# Antibody Fv variants against the GTE10 bromodomain

The target was the bromodomain of transcription factor GTE10 from Arabidopsis thaliana.

Target sequence: YTVASVMKECETLLNRLWSHKSGWPFRTPVDPVMLNIPDYFNVIKHPMDLGTIRSRLCKGEYSSPLDFAADVRLTFSNSIAYNPPGNQFHTMAQGISKYFESGWKSI

Starting Fv, numbered sequentially along each chain: VH: QVQLVQSGAEVKKPGSSVKVSCKASGGTFSNYVIHWVRQAPGQGLEWIGRINPLFDLANYNQKFKGRATITADKSTSTAYMELSSLRSEDTAVYYCARGDKSPGGLIAYWGQGTLVTVSS VL: QIQLTQSPSSLSASVGDRVTITCSASSSVSSIYWYQQKPGKAPKAWIYYTSNLQSGVPSRFSGSGSGTDYTLTISSLQPEDFATYYCQQSTSGNTTFGGGTKVEIK

In silico complex, binder last:
Amino acid sequence: YTVASVMKECETLLNRLWSHKSGWPFRTPVDPVMLNIPDYFNVIKHPMDLGTIRSRLCKGEYSSPLDFAADVRLTFSNSIAYNPPGNQFHTMAQGISKYFESGWKSI
Amino acid sequence: QVQLVQSGAEVKKPGSSVKVSCKASGGTFSNYVIHWVRQAPGQGLEWIGRINPLFDLANYNQKFKGRATITADKSTSTAYMELSSLRSEDTAVYYCARGDKSPGGLIAYWGQGTLVTVSS
Amino acid sequence: QIQLTQSPSSLSASVGDRVTITCSASSSVSSIYWYQQKPGKAPKAWIYYTSNLQSGVPSRFSGSGSGTDYTLTISSLQPEDFATYYCQQSTSGNTTFGGGTKVEIK
């Protein structure tokens, strides 16, 4: 295995996350102004989203597939941390995170 | 100039529903959350919920989930709050109020209030 | 759900007195907003982001605090300041008000 071939598998998995039924809230950065959630950046110190991850992949900015996985996990853990249990985005993040981890085992 | 004009006072029987309207002017309606807050006679402020008209996304005080429905009509710049299964303890002045983008979280502009009286 | 406890529930003070109202949150919040309400009127936004005065609010008002403990202070009470003051927080798109503090002028 080369790093380039593993990063291509990461791109394939990212495309599956993007198209996942619960993927749409995570495609772009959270916009606290438009959502009127002004406490977001007080709770979330390291924002991440699938669009930023895709850009980093395309630019070759991940030196390791582990760094890619860290950003994907950060994306979903931010939603779980910010939104309380029972909130739809909390539940969606849990579901798509499990989907990611299942696909990640094959990489 | 921001202005929120609410529908008139209502007298309702227990078990019925009420729908209060709130017409907003000044600024782009869809850009701002609309809150609903009530105040029973001699009591404090109680938040019912809000709607973000841009995303059609409502948040509710859990106390009212299942009884309250908050909606918005962008074409008329009007928000609505419907409360079902009314009880005497629902007698209150109901306010609509508009948030701001900055500062976010602030409930900046308030309507005149709508008295809803629930009696048999 | 975050509860806000205001203290005292009411107070009586003379013109010129320094008045302090507290707002205590059941868990940490990012900031507190304050509202003034006079009898028969809708509330008015008064202080935002803990310490910033709304336009037209006299400089004798101030707000401070962090975490769970917040205050509104009136440095020299005036007759027009009699009102009920409410604190408010917003977390994850959900809002909570304190129970209010009624300020009466002797």
């Amino acid at each position: 295995y080369t790093v380039a071939s593993v990063m291509k598998e990461c791109e394939t998995l990212l495309n599956r996350l993007w198209s996942h039924k619960s993927g749409w809230p995570f495609r772009t950065p959270v916009d606290p102004v438009m959502l009127n959630i002004p406490d977001y950046f007080n709770v979330i110190k390291h924002p991440m989203d699938l669009g930023t991850i895709r850009s980093r992949l395309c630019k070759g900015e991940y030196s390791s597939p582990l760094d890619f996985a860290a950003d994907v996990r950060l994306t979903f853990s931010n939603s779980i941390a910010y939104n309380p249990p029972g909130n739809q985005f909390h539940t969606m993040a849990q579901g798509i995170s499990k989907y990611f981890e299942s696909g990640w085992k094959s990489i | 100039q921001v202005q929120l004009v609410q529908s008139g006072a209502e007298v309702k029987k227990p078990g019925s529903s009420v729908k209060v309207s709130c017409k907003a002017s000044g600024g782009t309606f869809s850009n701002y959350v609309i809150h609903w807050v009530r105040q029973a006679p001699g009591q404090g402020l109680e938040w019912i919920g809000r709607i973000n008209p841009l995303f059609d996304l409502a948040n509710y005080n859990q106390k009212f989930k299942g009884r309250a429905t908050i909606t918005a009509d962008k074409s008329t710049s009007t928000a609505y709050m419907e409360l079902s299964s009314l009880r005497s303890e629902d007698t209150a002045v109901y306010y609509c109020a508009r948030g701001d983008k900055s500062p976010g979280g602030l409930i900046a502009y308030w309507g005149q209030g709508t008295l809803v009286t629930v009696s048999s | 759900q975050i509860q806000l406890t205001q203290s005292p529930s009411s107070l009586s003070a003379s013109v010129g007195d320094r008045v302090t109202i507290t707002c205590s949150a059941s868990s940490s919040v990012s900031s507190i907003y304050w509202y003034q309400q006079k009898p028969g009127k809708a509330p008015k936004a008064w202080i935002y982001y803990t310490s910033n005065l709304q336009s037209g609010v006299p400089s004798r008002f101030s707000g401070s605090g962090s975490g769970t403990d917040y205050t509104l202070t009136i440095s020299s009470l005036q007759p027009e300041d009699f009102a009920t003051y409410y604190c408010q927080q917003s977390t994850s798109g959900n809002t909570t008000f304190g129970g209010g503090t009624k300020v009466e002028i002797k």

All structures and outcomes were computed predictions, with nothing measured in the laboratory.

## Heavy-chain F55M and G104S, light-chain Y49D

Heavy-chain F55 rested against target M34 and L35, heavy-chain G104 grazed target N36 and P38, and light-chain Y49 also brushed that proline. Grafting F55M, G104S and Y49D onto the starting design greatly loosened its predicted grip, so the start remained the current lead. No reliable complex emerged, and the three effects could not be separated.

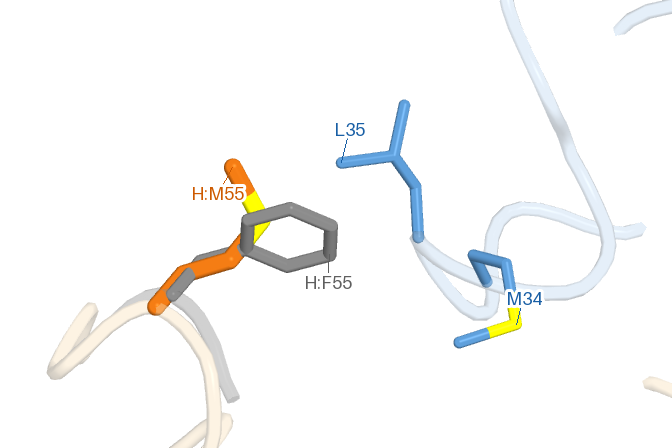
Heavy-chain F55M overlaid on the earlier pose, with the old side chain gray, the new one orange, and target M34 and L35 blue. Each close-up shows one of several predicted models, with close polar atoms joined by dashes; the text follows the consensus of the predictions, so the two can differ.

## Heavy-chain G104L

G104L added a side chain where the heavy-chain glycine only skimmed target N36 and P38. Of the current lead and this variant, the better predicted binder was the variant, which became the lead. The leucine lay against target V33, N36 and P38, probably covering nonpolar surface that glycine had left open.

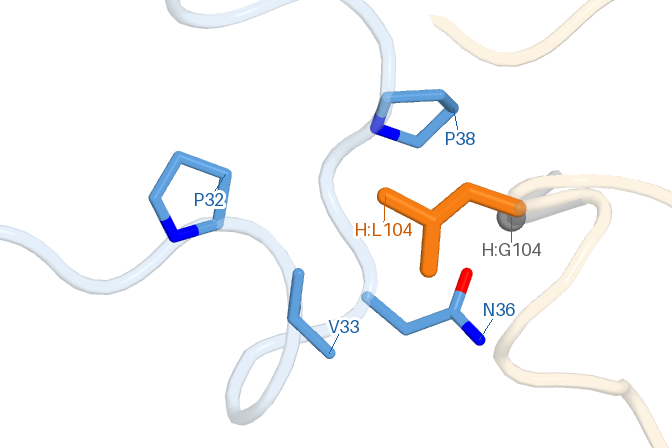
Heavy-chain G104L beside target P32, V33, N36 and P38.

## Light-chain S92L

S92L replaced a light-chain serine that sat against target Y82, hydrogen-bonding through its hydroxyl to that residue's backbone and through its own backbone to target D39 and Y82. The sequence containing S92L was predicted to bind far more loosely and was dropped. It could not be placed with confidence, perhaps because leucine lacks the hydroxyl and crowds a close polar contact.

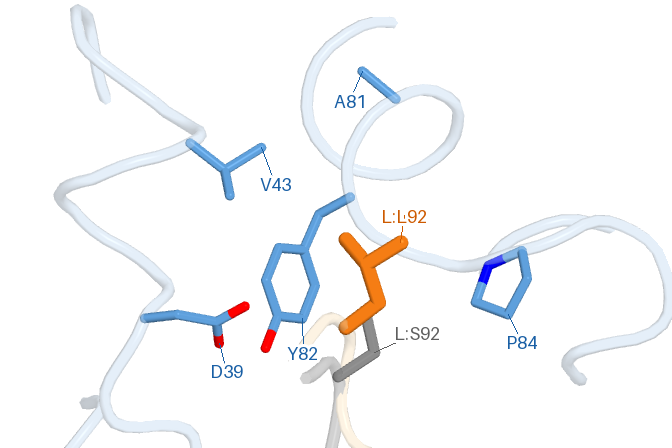
Light-chain S92L beside target D39, Y82 and P84.

## Heavy-chain R50Q and light-chain Y33K

Heavy-chain R50 leaned on target N36 and hydrogen-bonded to the target backbone at L35 and N36, while light-chain Y33 grazed target P38. With R50Q and Y33K, the Fv was predicted to grip far worse, and the lead stood. The binding mode was uncertain. Glutamine may be too short to reach the backbone carbonyls, although the lysine could also have contributed.

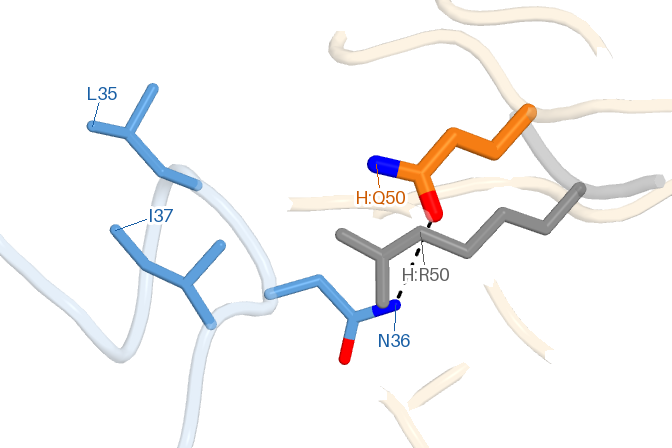
Heavy-chain R50Q beside target L35, N36 and I37.

## Heavy-chain L104G and light-chain S92G

Heavy-chain L104 covered target V33, N36 and P38, and light-chain S92 bonded to target D39 and Y82. Introducing L104G and S92G into the current lead sharply weakened its computed grip, and neither was kept. No dependable structure resulted. Undoing the earlier leucine gain probably explained part of the loss, and removing the serine hydroxyl may have added to it.

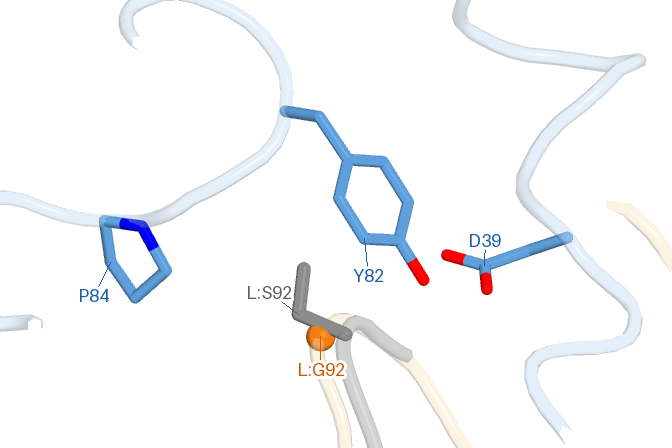
Light-chain S92G overlaid on the earlier pose, beside target D39, Y82 and P84.

## Heavy-chain A58T and light-chain T91R

A58T changed a heavy-chain residue with no consistent target contact, and T91R a light-chain residue that just reached target D39. Between this variant and the current lead, the better modelled binder was the variant, and both swaps were carried forward.

Light-chain R91 formed a salt bridge with target D39, while light-chain S92 lost its backbone bond to that aspartate. Heavy-chain T58 remained unengaged. Pairing a long, positive side chain with the carboxylate was the likelier source of the gain, though neither swap was tested alone.

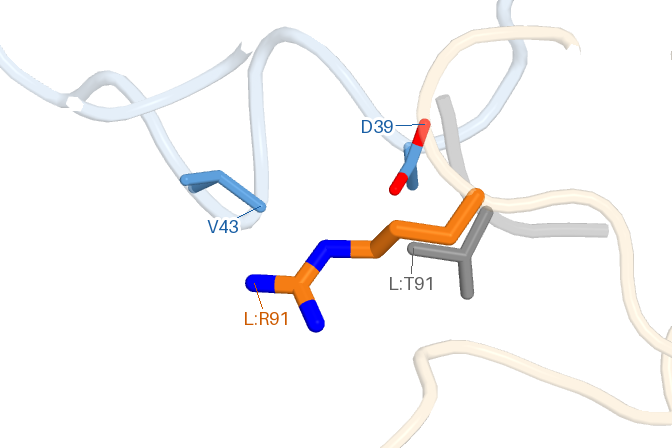
Light-chain T91R beside target D39 and V43.

## Heavy-chain L104R

L104R put a charge where the heavy-chain leucine met target V33, N36 and P38. The sequence containing it was expected to bind much less tightly, so leucine stayed. No trustworthy arrangement was found. The target's valine and proline offer nothing to offset a buried charge, which plausibly made arginine a poor match.

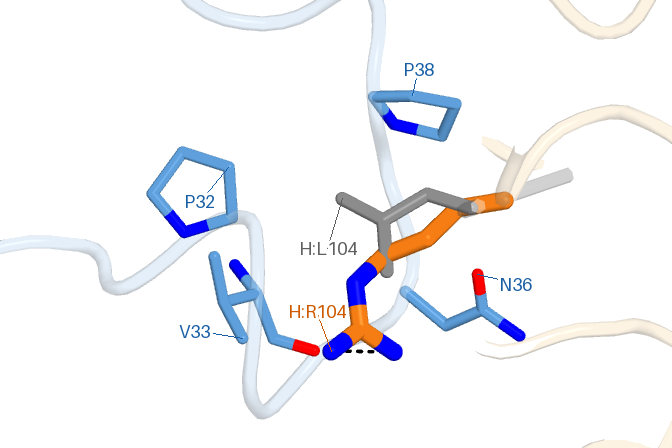
Heavy-chain L104R beside target P32, V33, N36 and P38.

## Heavy-chain N52Y and light-chain S92M

Heavy-chain N52 hydrogen-bonded to the backbone of target M34, and light-chain S92 lay against and bonded to target Y82. With N52Y and S92M, the Fv's modelled grip was far worse, and the lead was retained. The new contacts could not be assigned. Each swap put bulk in place of a small hydrogen-bonding group, so either might have been responsible.

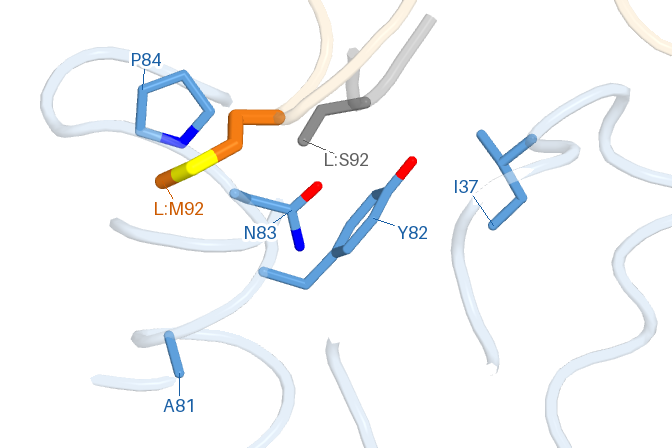
Light-chain S92M beside target I37, Y82, N83 and P84.

## Heavy-chain F55L and L104D, light-chain S92G

Heavy-chain F55 contacted target M34 and L35, heavy-chain L104 met target V33, N36 and P38, and light-chain S92 held target Y82. Grafting F55L, L104D and S92G onto the current lead greatly loosened its predicted hold, and all were discarded. The complex was poorly defined. Aspartate, like arginine, may have been ill suited to the largely nonpolar patch, but its share of the loss was unknown.

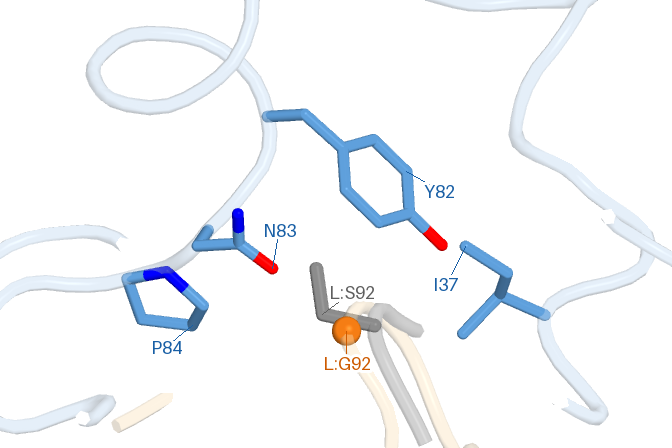
Light-chain S92G beside target I37, Y82, N83 and P84.

## Heavy-chain R50S

R50S removed the heavy-chain arginine that bonded to the backbone of target L35 and N36. Of the two designs, the current lead was by far the better predicted binder and was kept. The variant had no reliable placement. Serine, like glutamine, probably lacked the reach and multiple hydrogen-bond donors that let arginine engage neighboring carbonyls.

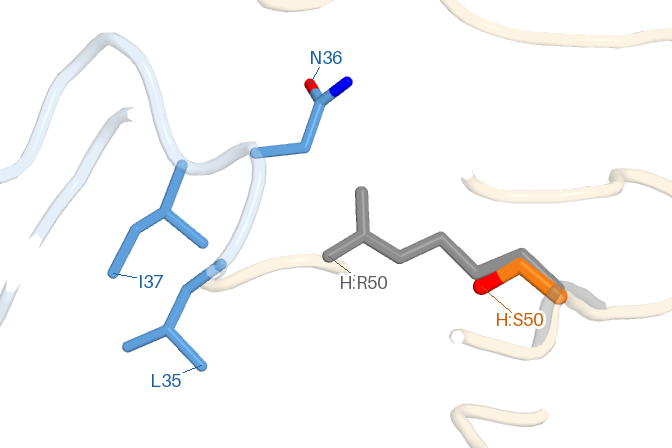
Heavy-chain R50S overlaid on the earlier pose, beside target L35, N36 and I37.

## Heavy-chain I107Y, light-chain G93Y and N94Y

Light-chain G93 brushed target I37 and Y82, whereas heavy-chain I107 and light-chain N94 made no lasting target contact. The sequence containing I107Y, G93Y and N94Y was predicted to bind far more tightly and became the current lead.

Light-chain Y93 settled against target I37 and F89, and light-chain Y94 lay on target P84 and hydrogen-bonded to target N87. Heavy-chain Y107 found no steady partner on the target. Light-chain S92 regained its backbone bond to target D39 and traded its bond to the target Y82 backbone for one to target N83. Hydrogen bonds from the heavy-chain D100 backbone to target N36 and from light-chain S30 to target N42 were lost. The two light-chain rings probably outweighed these losses by burying nonpolar surface, although no swap was isolated.

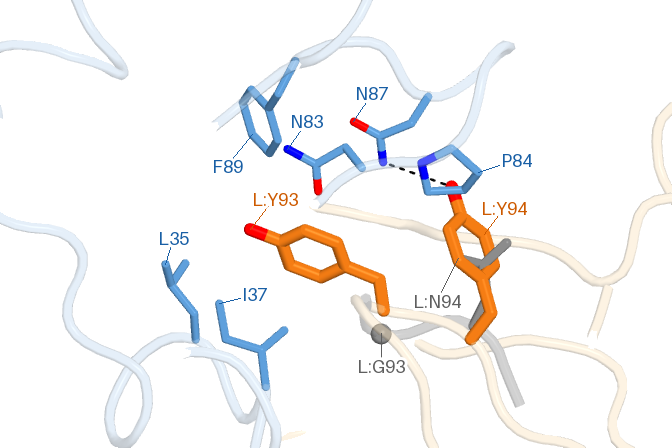
Light-chain G93Y and N94Y beside target I37, P84, N87 and F89.

## Heavy-chain N31Y and F55W

Heavy-chain N31 grazed target M34, and heavy-chain F55 rested on target M34 and L35. With N31Y and F55W, the Fv was computed to grip far worse, and neither swap was adopted.

Heavy-chain Y31 hydrogen-bonded to target D31 and contacted target D31, V33 and M34. Heavy-chain W55 kept the old contacts and added target W24 and F89. Elsewhere, heavy-chain V33 and H35 and light-chain S90 gained contacts, but heavy-chain L104 left target N36, light-chain S30 left target N42, and the light-chain R91 salt bridge to target D39 broke. The larger rings may have shifted the Fv, gaining contacts at the expense of more valuable ones.

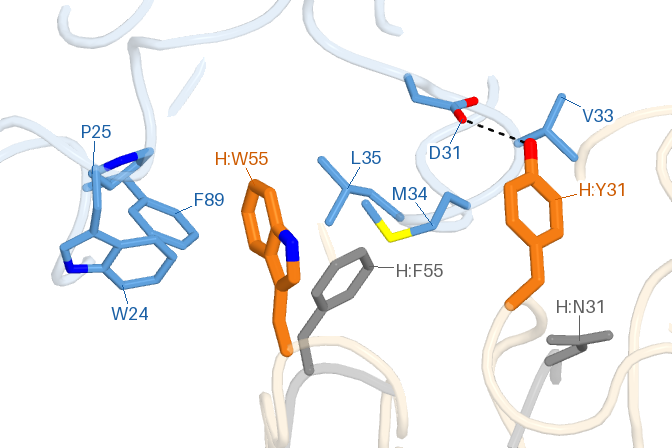
Heavy-chain N31Y and F55W beside target W24, D31, V33, M34, L35 and F89.

## Heavy-chain N52M, light-chain S92L and Y94H

Heavy-chain N52 bonded to the target M34 backbone, light-chain S92 to target D39, Y82 and N83, and light-chain Y94 engaged target P84 and N87. Adding N52M, S92L and Y94H to the current lead severely weakened its predicted grip, so the lead was unchanged. No credible complex was obtained. S92L had been damaging alone and might have sufficed here, leaving the other swaps unresolved.

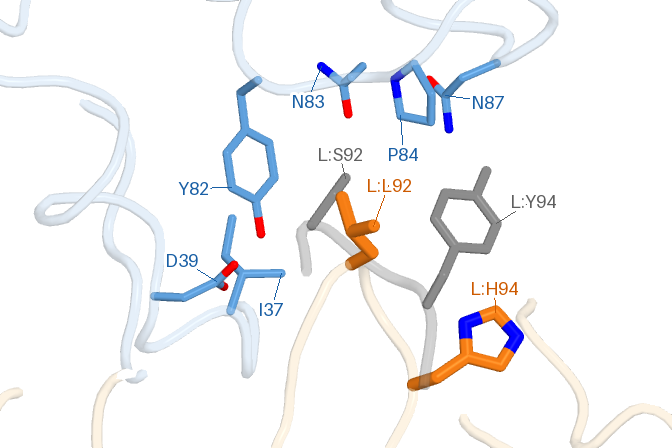
Light-chain S92L and Y94H beside target D39, Y82, N83, P84 and N87.

## Heavy-chain V33Y and light-chain R91M

V33Y enlarged the heavy-chain valine touching target N36, and R91M replaced the light-chain arginine paired with target D39. Of this variant and the current lead, the much better computed binder was the lead, which stayed. The variant's contacts were uncertain. Methionine cannot form a salt bridge and tyrosine may have crowded target N36, so either could explain the loss.

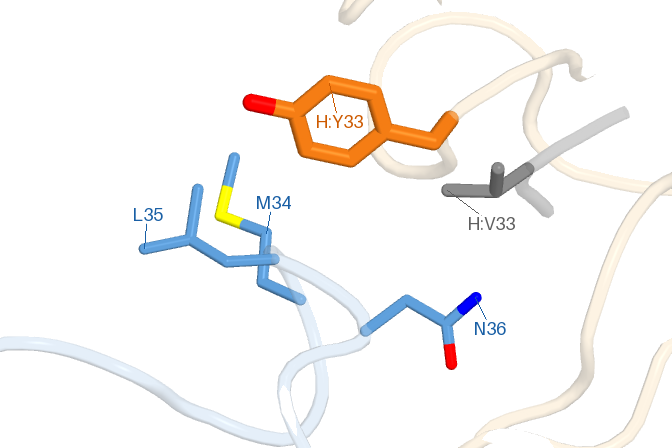
Heavy-chain V33Y beside target M34, L35 and N36.

## Light-chain S92L alongside R91, Y93 and Y94

S92L recurred alone, with the light-chain serine now bonded to target D39, Y82 and N83. The sequence containing it was predicted to bind far more loosely and was set aside. Again no dependable binding mode emerged, suggesting that the site still suited a small polar residue even though the hydroxyl had changed partners.

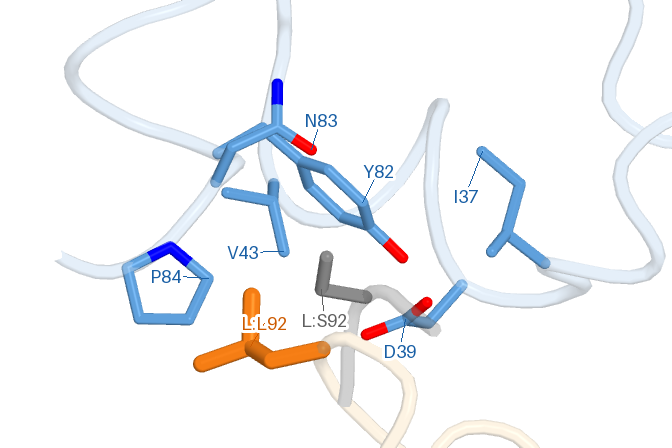
Light-chain S92L beside target D39, Y82, N83 and P84.

## Final design and target preferences

The best design carried heavy-chain A58T, G104L and I107Y with light-chain T91R, G93Y and N94Y. It was predicted to bind far better than the start, with a confidently modelled interface.

Final sequence: VH: QVQLVQSGAEVKKPGSSVKVSCKASGGTFSNYVIHWVRQAPGQGLEWIGRINPLFDLTNYNQKFKGRATITADKSTSTAYMELSSLRSEDTAVYYCARGDKSPLGLYAYWGQGTLVTVSS VL: QIQLTQSPSSLSASVGDRVTITCSASSSVSSIYWYQQKPGKAPKAWIYYTSNLQSGVPSRFSGSGSGTDYTLTISSLQPEDFATYYCQQSRSYYTTFGGGTKVEIK

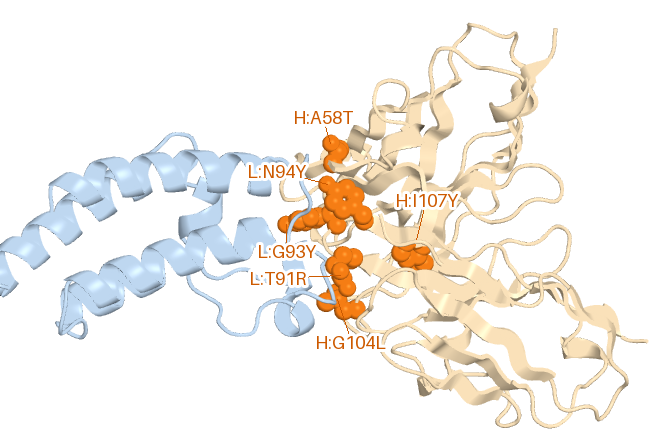
The final complex, with the target pale blue, the Fv pale orange and side chains that differ from the start as orange spheres.

Along target V33 to P38, the predictions favored backbone hydrogen bonds flanked by nonpolar contacts. Heavy-chain R50 and N52 supplied the bonds, and heavy-chain V33, F55 and L104 much of the packing. On the light chain, they favored a positive residue at 91 facing target D39, serine at 92 against target Y82 and N83, and tyrosines at 93 and 94 covering target I37, F89, P84 and N87.

Single swaps argued against shortening heavy-chain R50 to serine, placing glycine or arginine at heavy-chain 104, or enlarging light-chain S92 to leucine. Combined swaps, with less certainty, disfavored extra bulk at heavy-chain 31, 33, 52 and 55. Overall, the predictions favored adding complementary side chains at underused positions while preserving the central polar contacts.